# Shaping a minibinder for L-rhamnose mutarotase

How can a small helical protein grip a surface that mixes charged side chains, nonpolar patches and exposed backbone? Polar groups give up water when buried and need new partners, while nonpolar ones need a close fit. This site on L-rhamnose mutarotase from Hyphomicrobiales poses that problem to a 68-residue binder.

Target sequence: MPRHAWVLEVRPGFEDEYKRRHDEIWPELVEEIRRAGQRNYAVFRHGLTLFGTFECDDIEKVYAVMKDSEVFKRWGAFNANIMKAEINPETGYPYLLPKAWELEG

Starting binder: SDKLYKAMIYISNNDDAYDKLMENEDFADKFIGLDVTSPDATEKMKEIIEEAKDDLDPEVVETLLDIL

A model of the two together, with the target as the first chain:
């Protein structure tokens, strides 16, 4: 199952608020993540920088599901006041990082 | 709605706009406290912009009100 990553930023002073909101993640958003086929999703933070990783078999399915998801749009709007988000206008999803290296297996 | 989503994403993606809005303490408090899931969230967003517009950057205000 291919692994993907993105990078975003939390606004200064809102690091703990970001965690609180994600600890209280909407069950409806979790369902959308599952419908998109995303698995093993985690977000790491260093300073203000957020590193998200997930696995999926079909990245185009992730884009298609999330582009039309009102729940995902509302989640983005909900968090927009505490983070800097760069959304790819072609996909409606954050830009994915190029994979620099991966150990197979 | 799509309008509120677009306004929030404009702010989130634009450091200059975000910084200019957040320099206004009254706007910032109301903006951080905004419940975007509320059915009147778009109207509340317009209200906090209108209340503070004389103290906010006019280009940012115009852009937001055009979206909303």
């Amino acid at each position: 199952m291919p692994r993907h990553a993105w990078v975003l930023e939390v606004r200064p002073g809102f690091e703990d608020e970001y965690k609180r909101r994600h600890d209280e993640i909407w069950p409806e958003l979790v369902e959308e993540i599952r419908r998109a086929g995303q698995r093993n999703y985690a977000v790491f933070r260093h300073g203000l920088t957020l590193f998200g990783t997930f696995e999926c078999d079909d990245i185009e399915k992730v884009y298609a599901v999330m582009k039309d998801s009102e729940v995902f749009k509302r989640w983005g709007a909900f968090n927009a006041n505490i983070m800097k988000a760069e959304i790819n206008p072609e996909t409606g999803y954050p830009y994915l990082l190029p994979k620099a290296w991966e150990l197979e297996g | 709605s799509d309008k509120l989503y677009k306004a929030m994403i404009y702010i989130s993606n634009n450091d200059d706009a975000y910084d200019k809005l957040m320099e206004n303490e009254d706007f910032a408090d109301k903006f951080i406290g905004l419940d975007v899931t509320s059915p009147d969230a778009t109207e509340k967003m317009k209200e906090i912009i209108e209340e503070a517009k004389d103290d906010l950057d006019p280009e940012v205000v115009e852009t937001l009100l055009d979206i909303l």

Every structure and binding outcome here comes from computation, not experiment. Each step alters the best design so far, called the current lead. Residues belong to the binder unless marked as the target's.

## Step 1: Y18→F

Y18, in helix 2, rests against target R11 and hydrogen-bonds to the backbone of target N81. Say whether Y18→F raises binding.

Prediction: It doesn't; it lowers it sharply. No reliable binding pose emerges. Phenylalanine lacks only the hydroxyl, suggesting that this hydrogen bond matters.

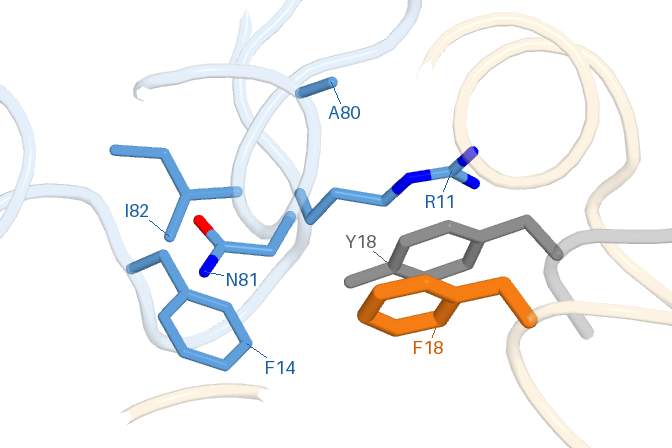
Y18→F near target R11 and N81, with the old side chain gray, the new one orange and target residues blue. In every panel, a dashed line is a polar contact in that particular model; a bond that most other predictions lack is treated as absent in the text.

## Step 2: K44→E

K44, in helix 4, makes no lasting target contact. Is binding gained or reduced with K44→E?

Prediction: Neither; it's about the same. E44 also stays clear of the target, which may explain why reversing the charge matters little.

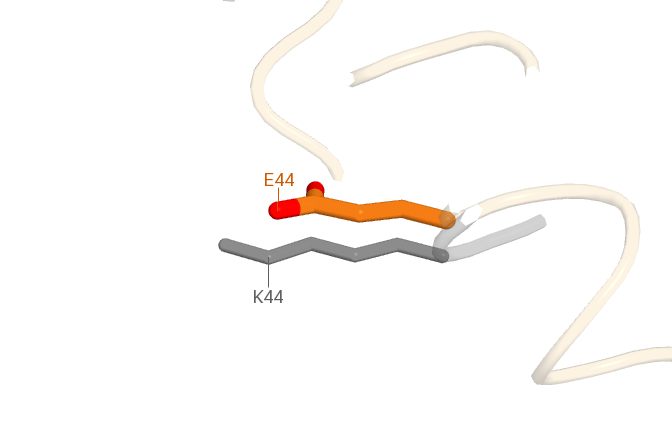
K44→E, with no target residue close enough to draw.

## Step 3: T37→N, K44→E, M45→L

Loop residue T37 lies against target W26, while K44 and M45 in helix 4 have no steady target partners. What do these replacements do to affinity?

Prediction: They raise it greatly, and all three enter the current lead. N37 keeps the W26 contact and hydrogen-bonds to target R74, while E44 and L45 stay off the interface. An amide suits arginine, but its contribution is not isolated.

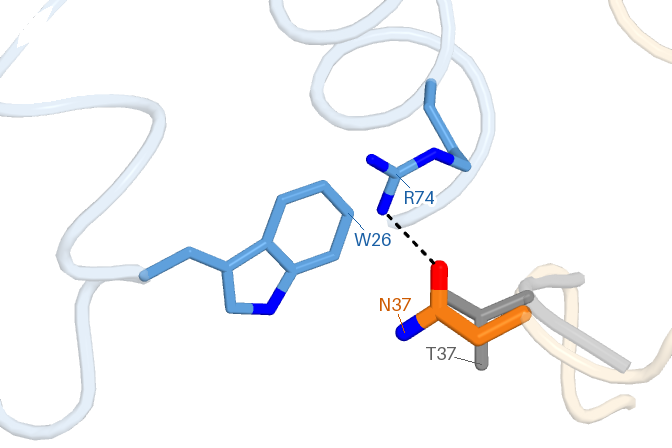
T37→N beside target W26 and R74.

## Step 4: Y18→I

Y18 now packs against target R11 and N81, still bonding to the N81 backbone. Does Y18→I improve complementarity?

Prediction: No, binding worsens greatly, with no dependable pose. Isoleucine is shorter and its side chain cannot hydrogen-bond, so it probably leaves that backbone unpartnered.

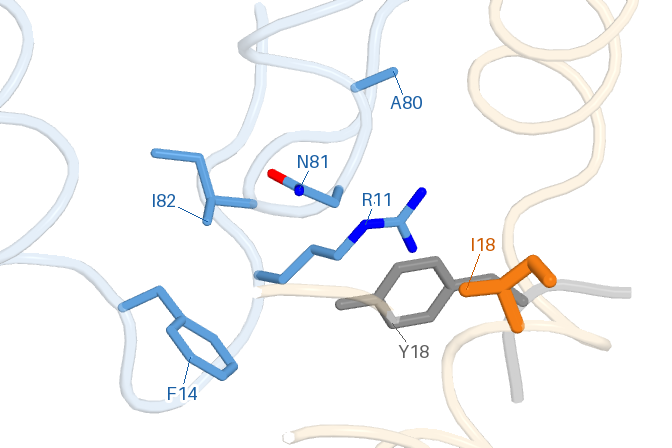
Y18→I near target R11 and N81.

## Step 5: Y5→R, Y18→H, N37→M

Y5, in helix 1, leans on target K73. Y18 meets target R11 and N81, and N37 meets target W26 and R74. Say whether these replacements raise binding.

Prediction: They don't; it falls steeply, and the pose is uncertain. Histidine may be too short for tyrosine's bond, arginine may repel K73, and methionine lacks the amide. Their effects cannot be separated.

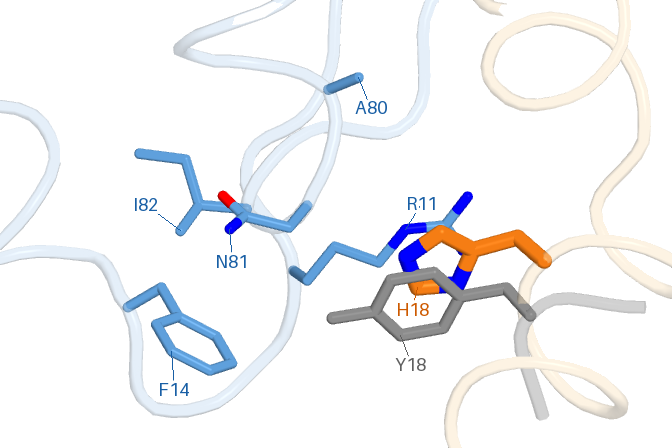
Y18→H near target R11 and N81.

## Step 6: S12→M, N37→Y

S12, in helix 1, packs on target A80 and hydrogen-bonds to the backbone of target M83 and A85; its own backbone bonds to target R11. N37 contacts target W26 and R74. Is binding gained or reduced with this pair?

Prediction: Greatly reduced, with no trustworthy pose. Methionine plausibly crowds a tight polar niche, though the bulky Y37 may contribute.

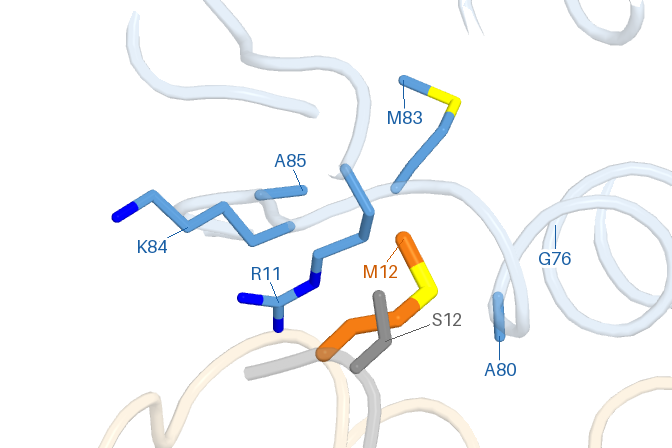
S12→M near target A80, M83 and A85.

## Step 7: M8→F, Y18→I

M8, in helix 1, covers target A77 and A80, and Y18 engages target R11 and N81. Forgive the basic question, but what does this pair do to affinity?

Prediction: It reduces it heavily, and no convincing pose appears. Y18→I does this alone, so little can be learned about F8.

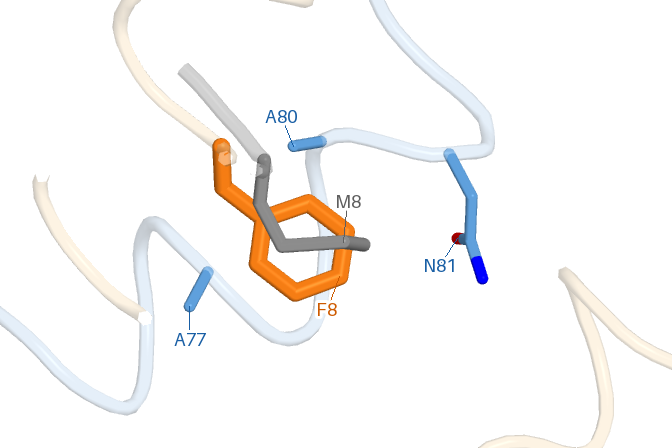
M8→F beside target A77, A80 and N81.

## Step 8: E23→A, E25→K

Neither E23 in helix 2 nor E25 in helix 3 touches the target steadily. Do these replacements improve the interface?

Prediction: Yes, binding improves, and both join the current lead. Neither new residue finds a target partner, so contacts don't explain the gain. Helix stability or reduced negative charge might.

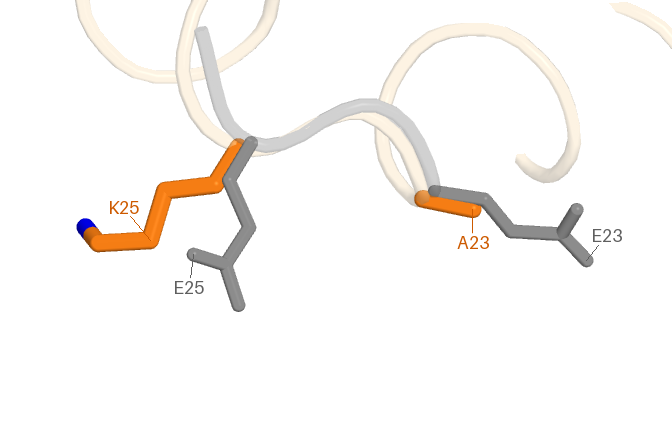
E23→A and E25→K, with no target residue close enough to draw.

## Step 9: D2→E, N13→Y, Y18→F

In helix 1, D2 sits near the like-charged target E70, and N13 grazes target K84, A85 and E86. Y18 contacts target R11 and the N81 backbone. Say whether these replacements raise binding.

Prediction: They don't; they lower it greatly. E2, still near E70, forms a salt bridge with target K73, and Y13 packs on E86. F18 keeps R11 but loses the backbone bond, a likely cause given step 1.

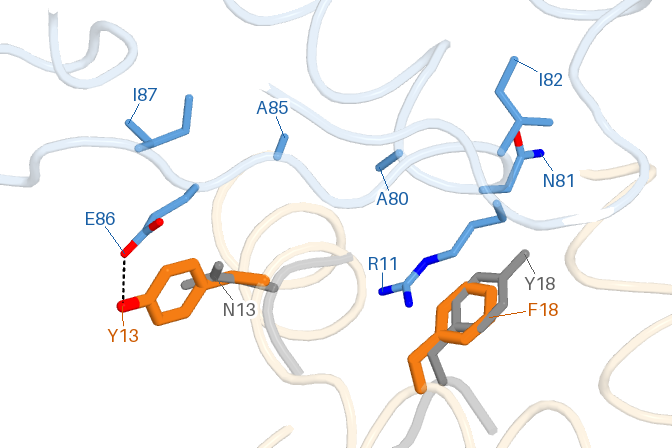
Y18→F and N13→Y near target R11, N81 and E86.

## Step 10: D2→Q, I11→V

D2 lies near target E70, and I11 in helix 1 only brushes target R11. Is binding gained or reduced with this pair?

Prediction: Neither; it's essentially unchanged. Q2 removes the charge repulsion and skims target K73, while V11 still brushes R11. M8 gains contact with target N81, and N13 bonds to the target A85 backbone. Both replaced positions seem peripheral.

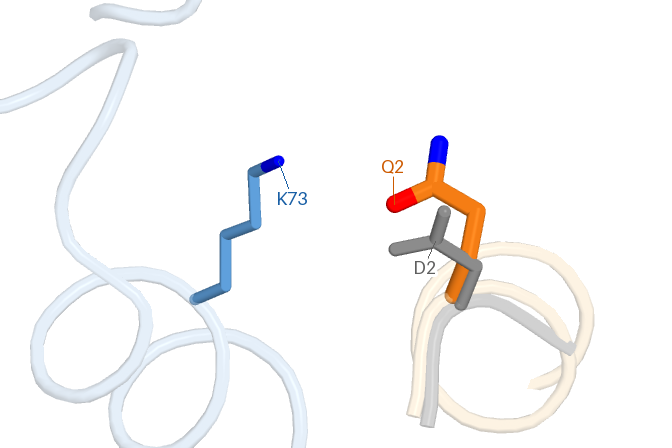
D2→Q beside target K73.

## Step 11: L21→I

L21, in helix 2, has no stable target contact. What does L21→I do to affinity?

Prediction: It raises it, and I21 enters the current lead without itself contacting the target. M8 now reaches target N81, I9 packs on target I87, and N13 bonds to the target A85 backbone, while D15 stops packing on target K84. Altered internal packing may seat helix 1 better.

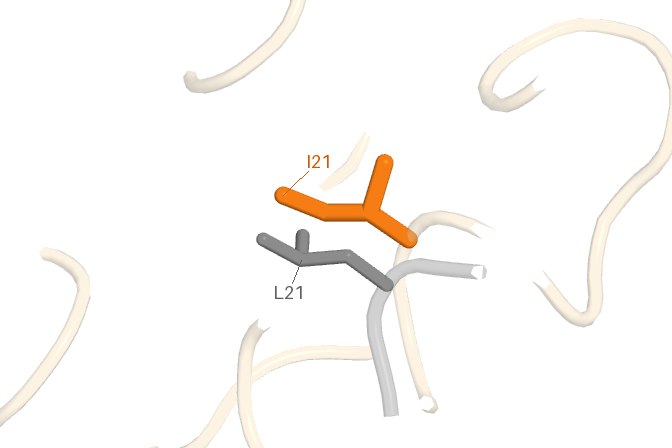
L21→I, with no target residue close enough to draw.

## Step 12: Y5→F

Y5 lies along target K73. Does Y5→F improve complementarity?

Prediction: No, binding is about unchanged. F5 keeps K73 and adds target G76, while L4, N13 and D15 gain packing on target A77, E86 and K84, respectively. This tyrosine's hydroxyl appears dispensable.

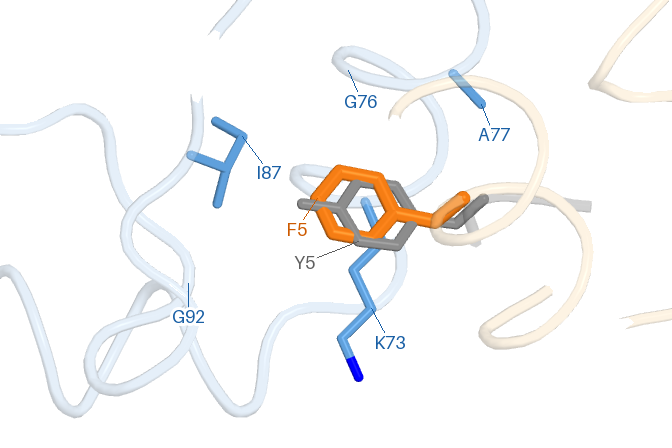
Y5→F near target K73 and G76.

## Step 13: D2→A

D2 now forms a salt bridge with target K73 while remaining near target E70. Say whether D2→A raises binding.

Prediction: It doesn't; binding is roughly flat. A2 makes no lasting contact. The lost attraction and lost repulsion may cancel, or both may be weak.

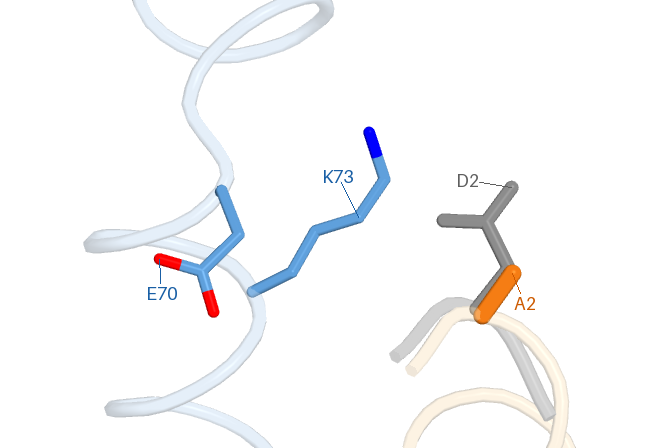
D2→A near target E70 and K73.

## Step 14: S12→N

S12 contacts target R11 and A80 and bonds to the backbone of target M83 and A85. Is binding gained or reduced with S12→N?

Prediction: Sharply reduced. N12 keeps those contacts and adds a bond to the A80 backbone. However, I9 leaves target I87, and N13 loses its bonds to the backbone of target A85 and E86. The larger side chain probably displaces its neighbours.

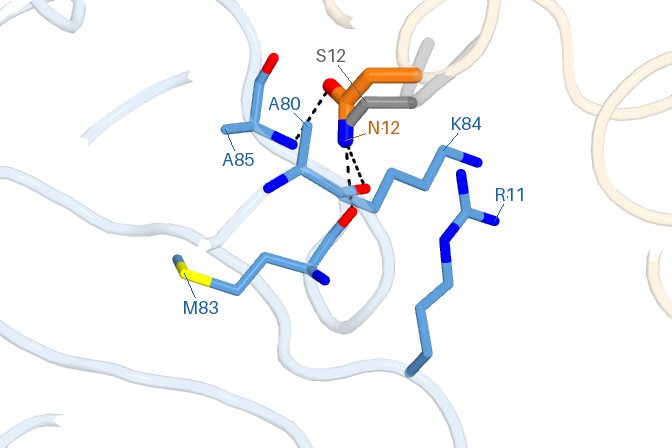
S12→N near target A80, M83 and A85.

## Step 15: Y5→A, M8→L, I9→V

Along helix 1, Y5 touches target K73, M8 spans target A77, A80 and N81, and I9 meets target I87. What do these replacements do to affinity?

Prediction: They reduce it greatly. A5 retains K73, L8 keeps only A77, and V9 merely grazes A80. S12 and N13 lose bonds to the target backbone. Together, the shorter side chains may underfill the interface.

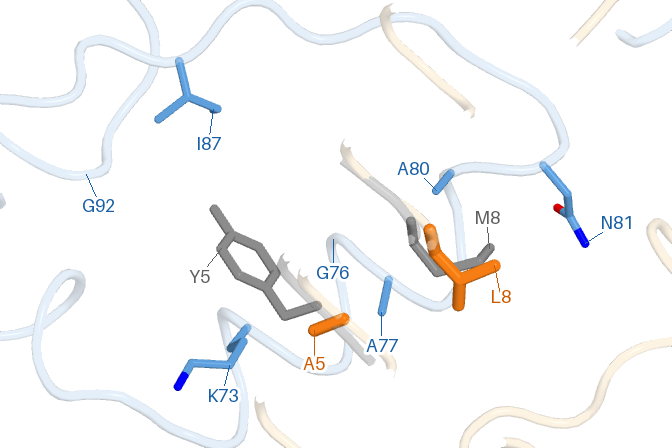
Y5→A and M8→L near target K73, A77 and A80.

## Step 16: Y5→M

Y5 sets its ring against target K73. Does Y5→M improve complementarity?

Prediction: No, binding worsens. M5 touches target K73, R74 and A77, but the D2 salt bridge disappears, as does the packing of M8 on target N81 and I9 on target I87. A rigid ring may position helix 1 better than a flexible chain.

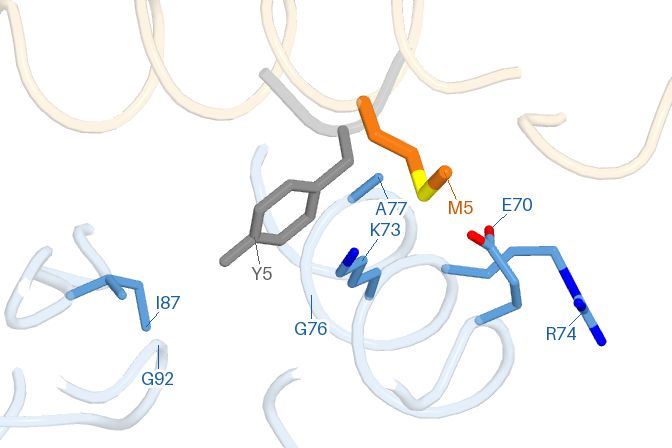
Y5→M near target K73, R74 and A77.

## Step 17: Y5→W, I32→L

Y5 contacts target K73. I32, in helix 3, packs on target F14 and N81, and its backbone bonds to N81. Say whether this pair raises binding.

Prediction: It doesn't; binding holds about level. W5 keeps K73 and reaches target I87, while L32 retains the packing but not the bond. D2 gains packing on K73, and M8 leaves N81. These similar side chains seem tolerated, though their effects could offset.

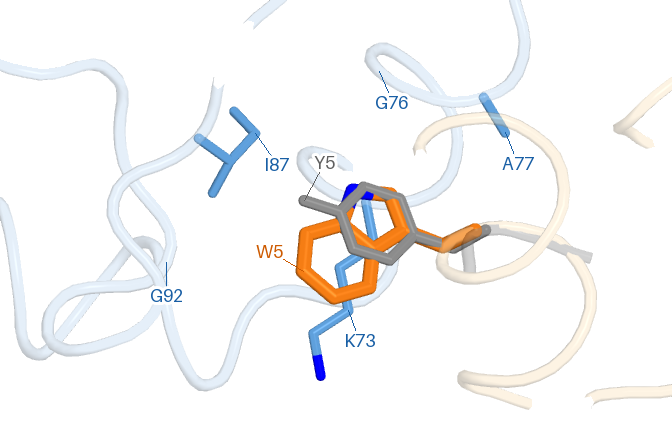
Y5→W near target K73 and I87.

## Step 18: I9→L, I11→G, N37→M

I9 packs on target I87, I11 brushes target R11, and N37 lies on target W26 while bonding to target R74. Is binding gained or reduced with these replacements?

Prediction: Greatly reduced. L9 loses I87 and grazes target A80, G11 still skims R11, and M37 touches W26 and R74 without the hydrogen bond. Neighbouring contacts shift, with M8 leaving A80. Glycine may also weaken helix 1, so no single cause stands out.

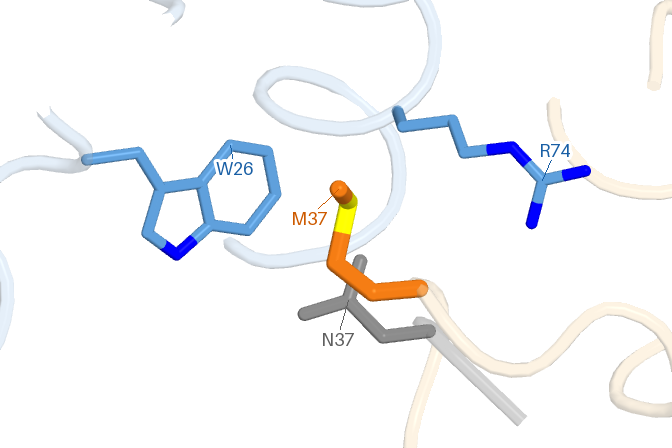
N37→M beside target W26 and R74.

## What this target wants

The best design comes from step 11 and carries L21→I, E23→A, E25→K, T37→N, K44→E and M45→L. Its predicted binding is far better than the start's, with a confidently modelled interface.

Final binder: SDKLYKAMIYISNNDDAYDKIMANKDFADKFIGLDVNSPDATEELKEIIEEAKDDLDPEVVETLLDIL

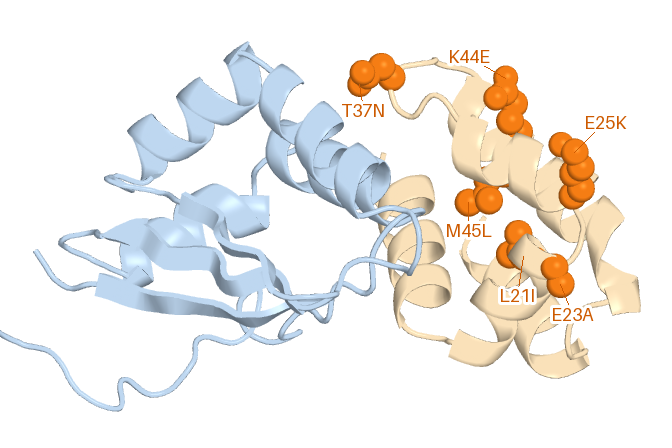
The final complex, with the target pale blue, the binder pale orange and side chains that differ from the start as orange spheres.

The predictions favor precise pairing with the target backbone: tyrosine at binder position 18 for target N81, and a small serine at 12 for target M83 and A85. They also favor an aromatic ring at 5 against target K73 and, less conclusively, M8 over target A77 and A80, I9 against target I87, a branched nonpolar residue at 32 by target F14, and asparagine at 37 for target R74.

Position 2 looks tolerant, and replacements outside the interface can improve predicted binding. Avoid removing the Y18 hydroxyl, enlarging S12 or trimming the nonpolar face of helix 1, and be wary of an added contact that costs its neighbours theirs.